# Fitting a minibinder to a mixed helical surface

How can a small protein cover greasy side chains while accommodating the charges among them? The target, an Immunity protein 30 domain-containing protein from unclassified Cyanobacteriota, poses this problem on a largely helical surface where aliphatic and aromatic groups lie beside acids and bases. Nothing here was assayed: all structures and binding effects are a model's predictions.

Target sequence: MYGLIHFPESFDEKEQLQAFIDVAPKLIVRAPDWTKTLHYRILNDDPSRALYKELLHSSNSESRDVVYQLLKEIAANESPPLSLRAESVLTEDATRG

Starting binder: MKKKKQFKTFREGFAKRFGLENEEGRKFIKEVSKETGMSKLEVIKLQFLAMAEYGADPDEITFEEFKKLVRKYLRKLRSQ

Backbone model:
Amino acid sequence: MYGLIHFPESFDEKEQLQAFIDVAPKLIVRAPDWTKTLHYRILNDDPSRALYKELLHSSNSESRDVVYQLLKEIAANESPPLSLRAESVLTEDATRG
Amino acid sequence: MKKKKQFKTFREGFAKRFGLENEEGRKFIKEVSKETGMSKLEVIKLQFLAMAEYGADPDEITFEEFKKLVRKYLRKLRSQ
Repeated sequence: MYGLIHFPESFDEKEQLQAFIDVAPKLIVRAPDWTKTLHYRILNDDPSRALYKELLHSSNSESRDVVYQLLKEIAANESPPLSLRAESVLTEDATRG
Repeated sequence: MKKKKQFKTFREGFAKRFGLENEEGRKFIKEVSKETGMSKLEVIKLQFLAMAEYGADPDEITFEEFKKLVRKYLRKLRSQ
């Protein structure tokens, strides 16, 4: 009952997404298509997408900037579920404050 | 007409197949970490870099092929 998301001793998706962000500058340069495809998997899952948005916000600027550029390309070039989901990650609520 | 290729979620297509939510994935990460002296986080980074380097499709590659690919990438790095 407790730990419905994962077992207490299992590792979280968070660590894998953080590692992915950390190497994103290399991935985007070296394998742009592969990297874009993996982003589709993140965007296609609401919990992963929300977690990724949070991790990007707290990430170093180099990683965040290259990922945001890729997400802008996805938003501009893909059809609605993916394009809108990419835009949702790019949207910062802080500008309303 | 090319109309297929639904991609799985990140969790289903990677985390549960090769990553930290898979028992054998965790064992492989620990094994590589011990062999190389790299932290577990560094090994996870290595796994992403290796898959990207060889264009591995997470939906198609088996876990055994994934392990060989990661070790192939490691050998490439050591030769530099």

Each variant mutates the binder and is compared with the working design, the best so far.

## 1. K45F

Problem: K45, in binder helix 3, lies against target A19, D22 and V23, forming a salt bridge with D22. Can phenylalanine take its place?

Solution: K45F is predicted to impair binding severely. No reliable bound arrangement emerges, plausibly because a ring cannot pair with the acid.

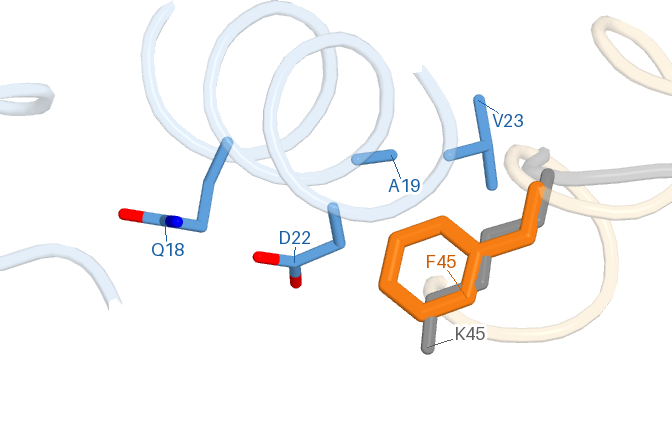
K45F near target A19, D22 and V23, with the old side chain gray, the new one orange and target residues blue. Here and below, any dashes link polar atoms that lie close in one sampled model; a bond that most other predictions lack is treated as absent in the text.

## 2. G19E/L49R

Problem: Loop residue G19 grazes target Q16, while L49 in helix 3 covers target V23, K26 and L27. What does charging both positions do?

Solution: The pair is predicted to diminish binding. E19 finds no stable partner, and R49 keeps V23 but puts positive charge near K26. Repulsion may outweigh a new bridge from binder E53 to target R30, though neither mutation is tested alone.

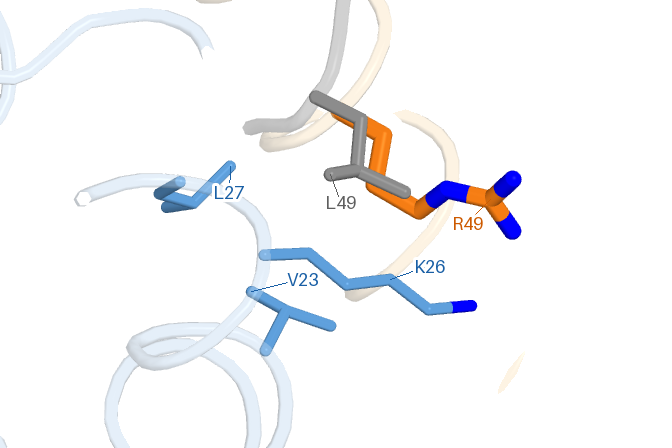
L49R beside target V23, K26 and L27.

## 3. Q6K

Problem: Loop residue Q6 has no lasting target contact. Does a positive charge here matter?

Solution: Predicted binding is essentially unchanged. Lysine likewise finds no partner, and Q6 stays.

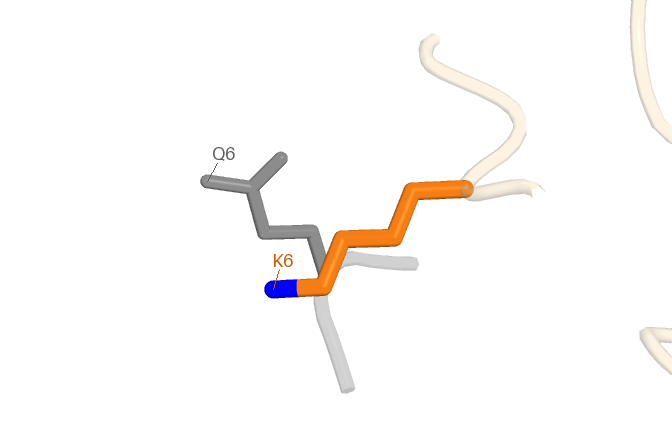
Q6K, with the old binder overlaid on the new pose and no target residue close enough to draw.

## 4. L20G

Problem: Loop residue L20 rests against target E15. What happens without its side chain?

Solution: L20G is predicted to boost binding and becomes the working design. The glycine backbone hydrogen-bonds to target D12. Its small size and flexibility probably help the loop settle against this acidic patch.

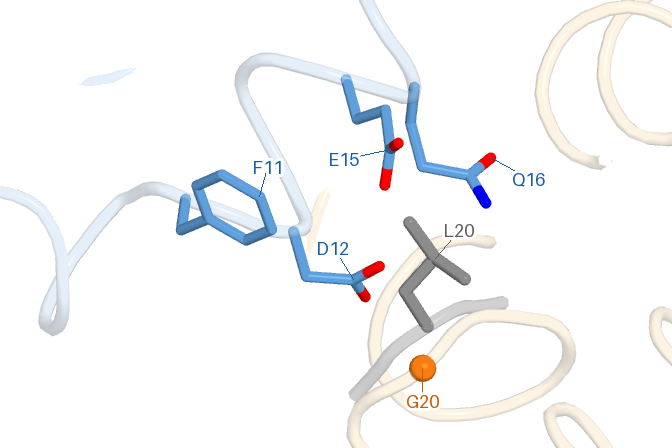
L20G near target F11, D12, E15 and Q16.

## 5. K5S

Problem: K5, in the N-terminal loop, makes no persistent target contact. Will serine serve?

Solution: The variant is about level by the score and is not kept. Serine does not engage the target either.

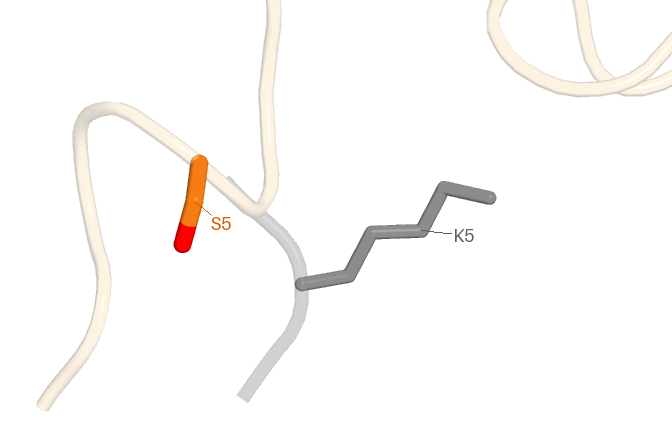
K5S, with the old binder superimposed on the new pose and no target residue near enough to show.

## 6. F63L

Problem: F63, in helix 4, sits outside the interface. How does a smaller hydrophobic residue fare?

Solution: Predicted binding holds steady, so F63 remains. L63 stays off the target, while binder A15 gains a backbone hydrogen bond to target Q16 and binder F14 leaves target W34.

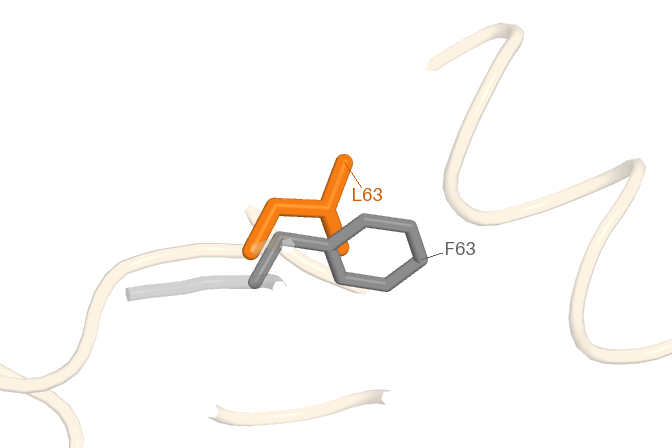
F63L, with no target residue in drawing range.

## 7. T9Y/A52M

Problem: Loop residue T9 touches target D45, and A52 in helix 3 meets target W34. What do larger side chains bring?

Solution: Together they leave predicted binding much as it was and are not adopted. Y9 adds target N44, and M52 trades W34 for target K26, L27 and R30. Binder F48 loses target Q16 and L38, so gains and losses may cancel.

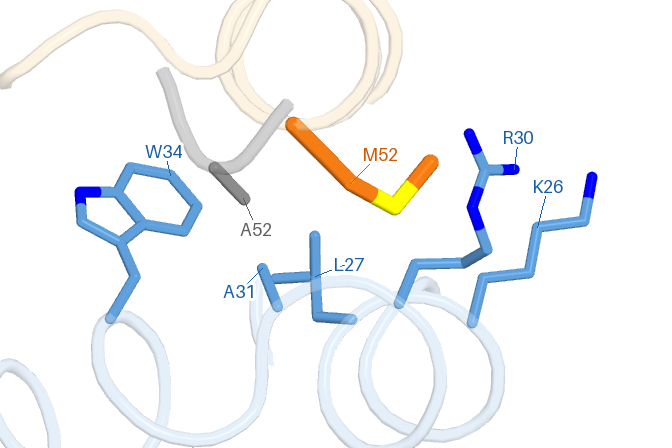
A52M among target K26, L27, R30, A31 and W34.

## 8. D59N

Problem: Loop residue D59 forms a salt bridge with target R41. What if the acid becomes an amide?

Solution: By the score, little changes, and D59 stays. Asparagine still leans on R41, suggesting that this charge pair is dispensable.

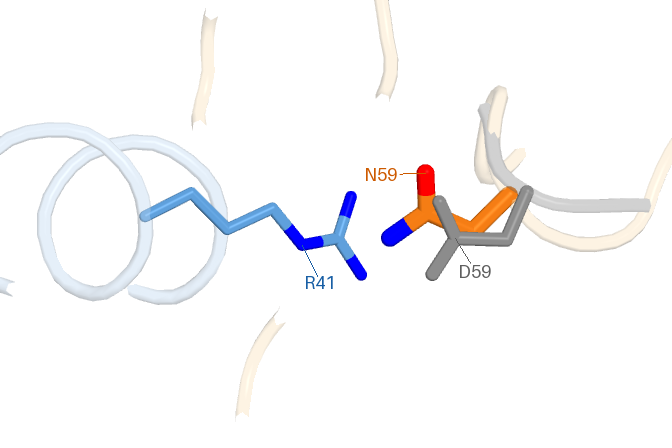
D59N beside target R41.

## 9. K45V

Problem: K45 still spans target A19, D22 and V23. Can a compact hydrophobic residue do its job?

Solution: K45V is far inferior by the score. Valine retains A19 and V23 but loses D22. With large and small nonpolar replacements both faring badly, the salt bridge looks important.

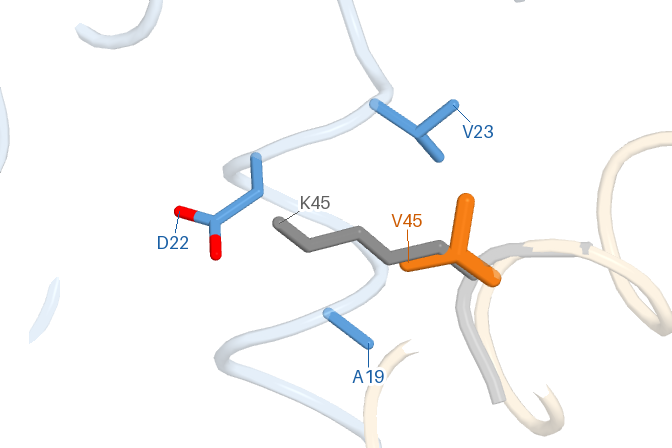
K45V facing target A19, D22 and V23.

## 10. K8Q

Problem: Loop residue K8 makes a backbone hydrogen bond with target R41. How does glutamine compare?

Solution: The predicted effect is negligible, and K8 is retained. The bond persists, as suits an interaction made through the main chain.

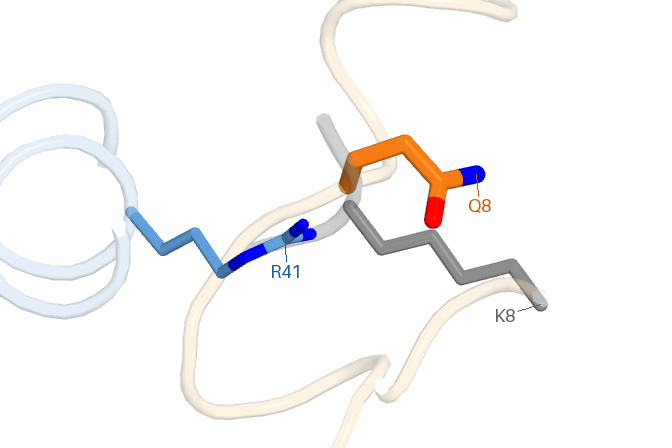
K8Q next to target R41.

## 11. F66L/R78K

Problem: Neither F66 nor R78, both in helix 4, maintains a target contact. What follows from shrinking both?

Solution: The pair is predicted to improve binding and enters the working design. Neither new residue engages the target, but binder F7 gains a backbone hydrogen bond to target R41, binder F10 reaches target F20, and binder L41 meets target Q18. Other contacts lapse. Internal repacking may be responsible, though neither mutation can be credited alone.

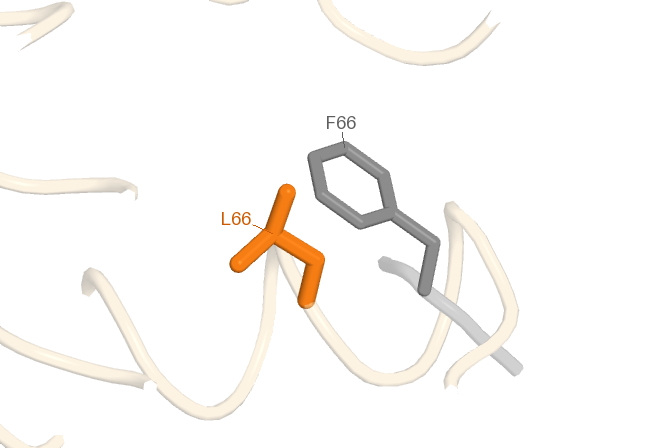
F66L, with no target residue close enough to appear.

## 12. G20L

Problem: G20 now only brushes target D12 and Q16. How does leucine fare in this background?

Solution: Restoring it is predicted to impair binding. L20 presses against D12, and binder F48 loses target V23 and L27. Bulk in this loop apparently shifts contacts farther along the interface.

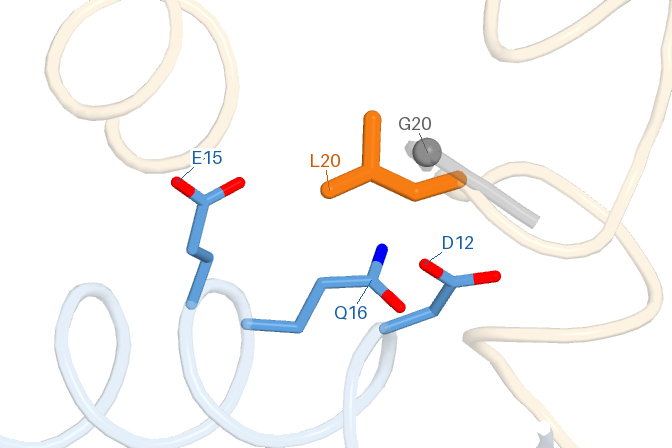
G20L near target D12, E15 and Q16.

## 13. Q6K/G20L

Problem: Q6 remains off the target, and G20 skims target D12 and Q16. What happens when both change?

Solution: This variant is inferior by the score. K6 has no partner, L20 just grazes target D12 and E15, and binder F48 loses target V23 and W34. The earlier single mutations point to leucine as the likely cause.

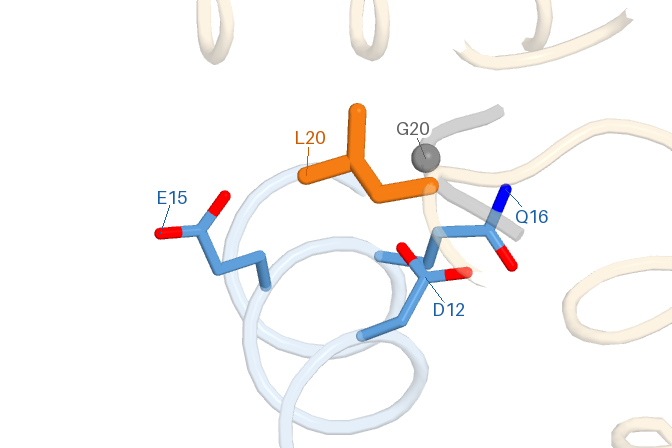
G20L alongside target D12, E15 and Q16.

## 14. A15G/G20L

Problem: A15, in helix 1, lightly touches target Q16, as does G20, which also skirts target D12. What if glycine moves to position 15 and leucine takes position 20?

Solution: Predicted binding is sharply diminished, more than with G20L alone. G15 holds no contact, L20 meets D12, and binder F7 loses its bond to target R41. Glycine may add to the cost by loosening helix 1.

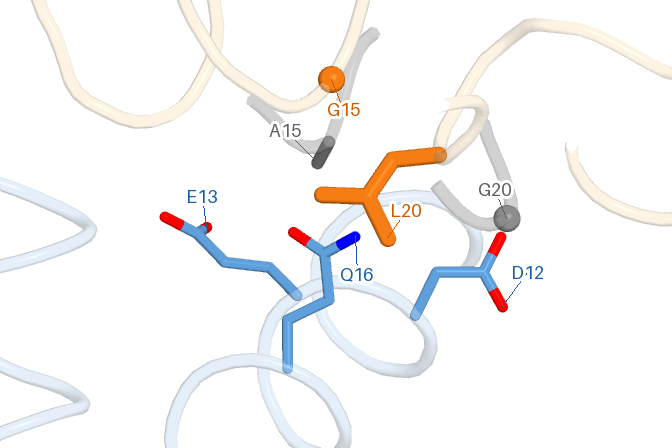
A15G/G20L near target D12, E13 and Q16, with the old binder laid over the new pose.

## 15. R11M

Problem: R11, in helix 1, lies along target E13. Can a long, uncharged side chain substitute?

Solution: R11M is predicted to impair binding greatly. Methionine touches target E13, Q16 and L17, but neighboring binder F10 loses target Q16 and F20. The broader contact probably cannot replace a positive charge beside an acid.

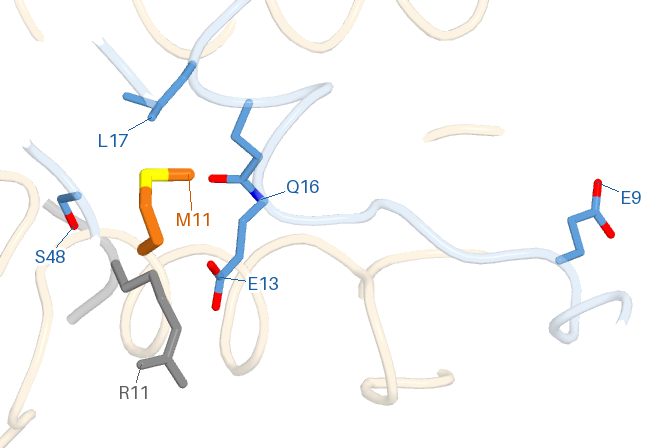
R11M among target E9, E13, Q16, L17 and S48.

## 16. K5S

Problem: K5 still lacks a steady partner. What does serine do now that helix 4 has changed?

Solution: This time the variant is far inferior by the score. S5 merely brushes target R41, and the contacts do not explain the drop.

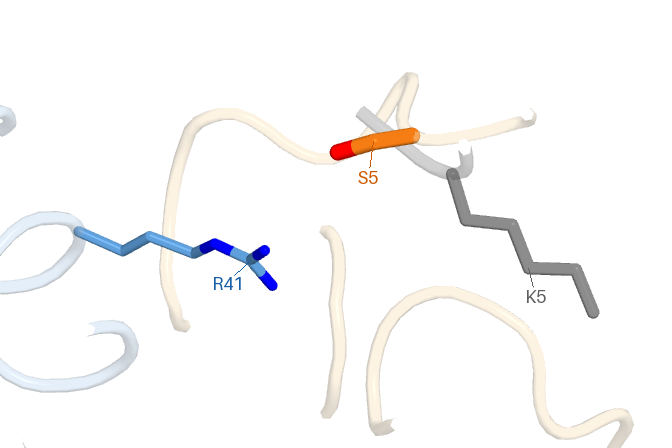
K5S near target R41.

## 17. E21Q

Problem: Loop residue E21 rests against target E9. What comes of neutralizing one of these adjacent acids?

Solution: The mutation is predicted to diminish binding. Q21 keeps the E9 contact, while binder F10 exchanges target F20 for E13. Simple charge repulsion would suggest the opposite outcome, and the cause is unclear.

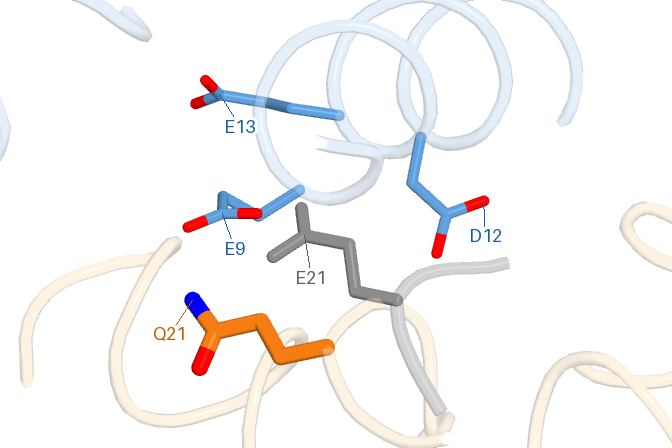
E21Q near target E9, D12 and E13.

## 18. F63L

Problem: F63 remains outside the interface, now with L66 nearby in its helix. What does leucine do here?

Solution: F63L is now predicted to boost binding and joins the working design. L63 stays clear of the target, while binder R26 gains target S10 and binder F10 trades target F20 for E13. That trade also accompanied E21Q, so it cannot explain the gain. The benefit may depend on the altered helix 4.

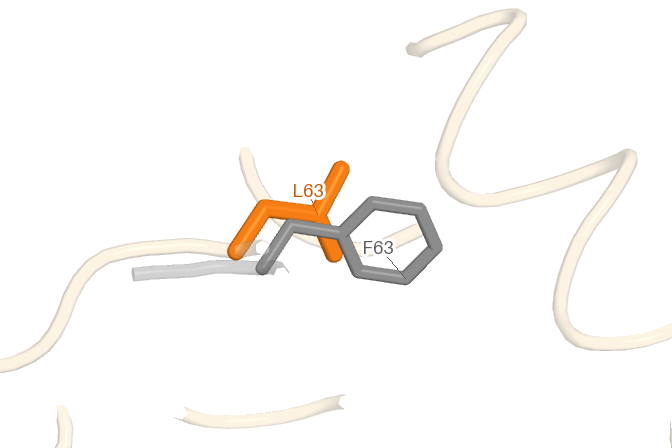
F63L, with no target residue near enough to draw.

## 19. L41M

Problem: L41, in helix 3, nestles against target Q18 and A19. Does an unbranched hydrophobic residue fit?

Solution: L41M is predicted to impair binding heavily. Methionine keeps A19 but swaps Q18 for target E15. Binder F48 loses target V23, and binder F7 its bond to target R41, suggesting that leucine's shape helps seat the binder.

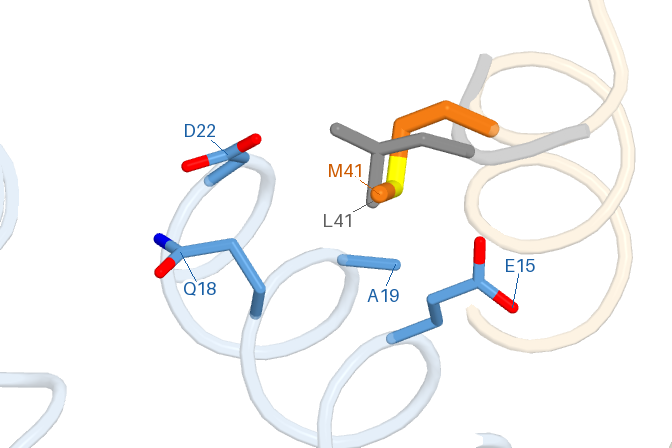
L41M beside target E15, Q18, A19 and D22.

## What this target wants

The best design carries L20G/F63L/F66L/R78K. It is far superior to the start by the score, with a confidently predicted interface.

Final binder: MKKKKQFKTFREGFAKRFGGENEEGRKFIKEVSKETGMSKLEVIKLQFLAMAEYGADPDEITLEELKKLVRKYLRKLKSQ

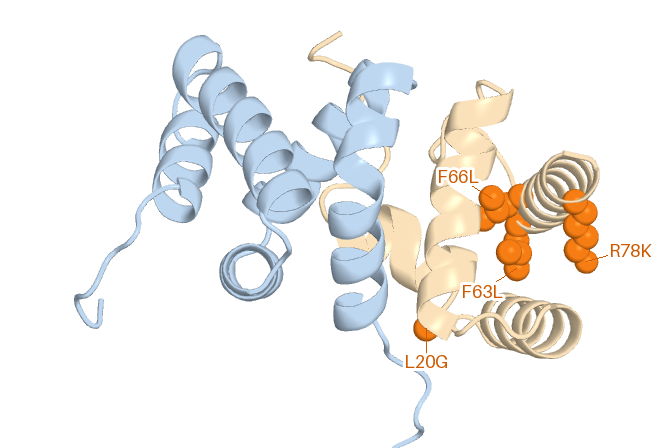
The whole final complex, with the target pale blue, the binder pale orange and side chains that differ from the start as orange spheres.

The predictions favor a hydrophobic center. Binder F48 covers target A19, F20, V23, L27 and W34, while binder F10 reaches target L17, L38 and I42. Binder I44 and M51 extend the packing, though none of these residues was mutated. Position 41 prefers leucine to methionine, and leucine at 49 avoids placing a positive charge near target K26.

Around that center, the predictions favor long, basic side chains facing acids: binder K45 with target D22, and binder R11 with target E13. Nonpolar replacements there are best avoided. Binder E53 pairs with target R30 and binder D59 with target R41, although D59 tolerates an amide.

In the binder's supporting structure, the model prefers glycine at 20, alanine at 15, glutamate at 21 and the revised helix 4. It also favors keeping K5. As K5S and F63L show, a mutation that seems neutral in one background can change predicted binding in another, even at a position with no steady target contact.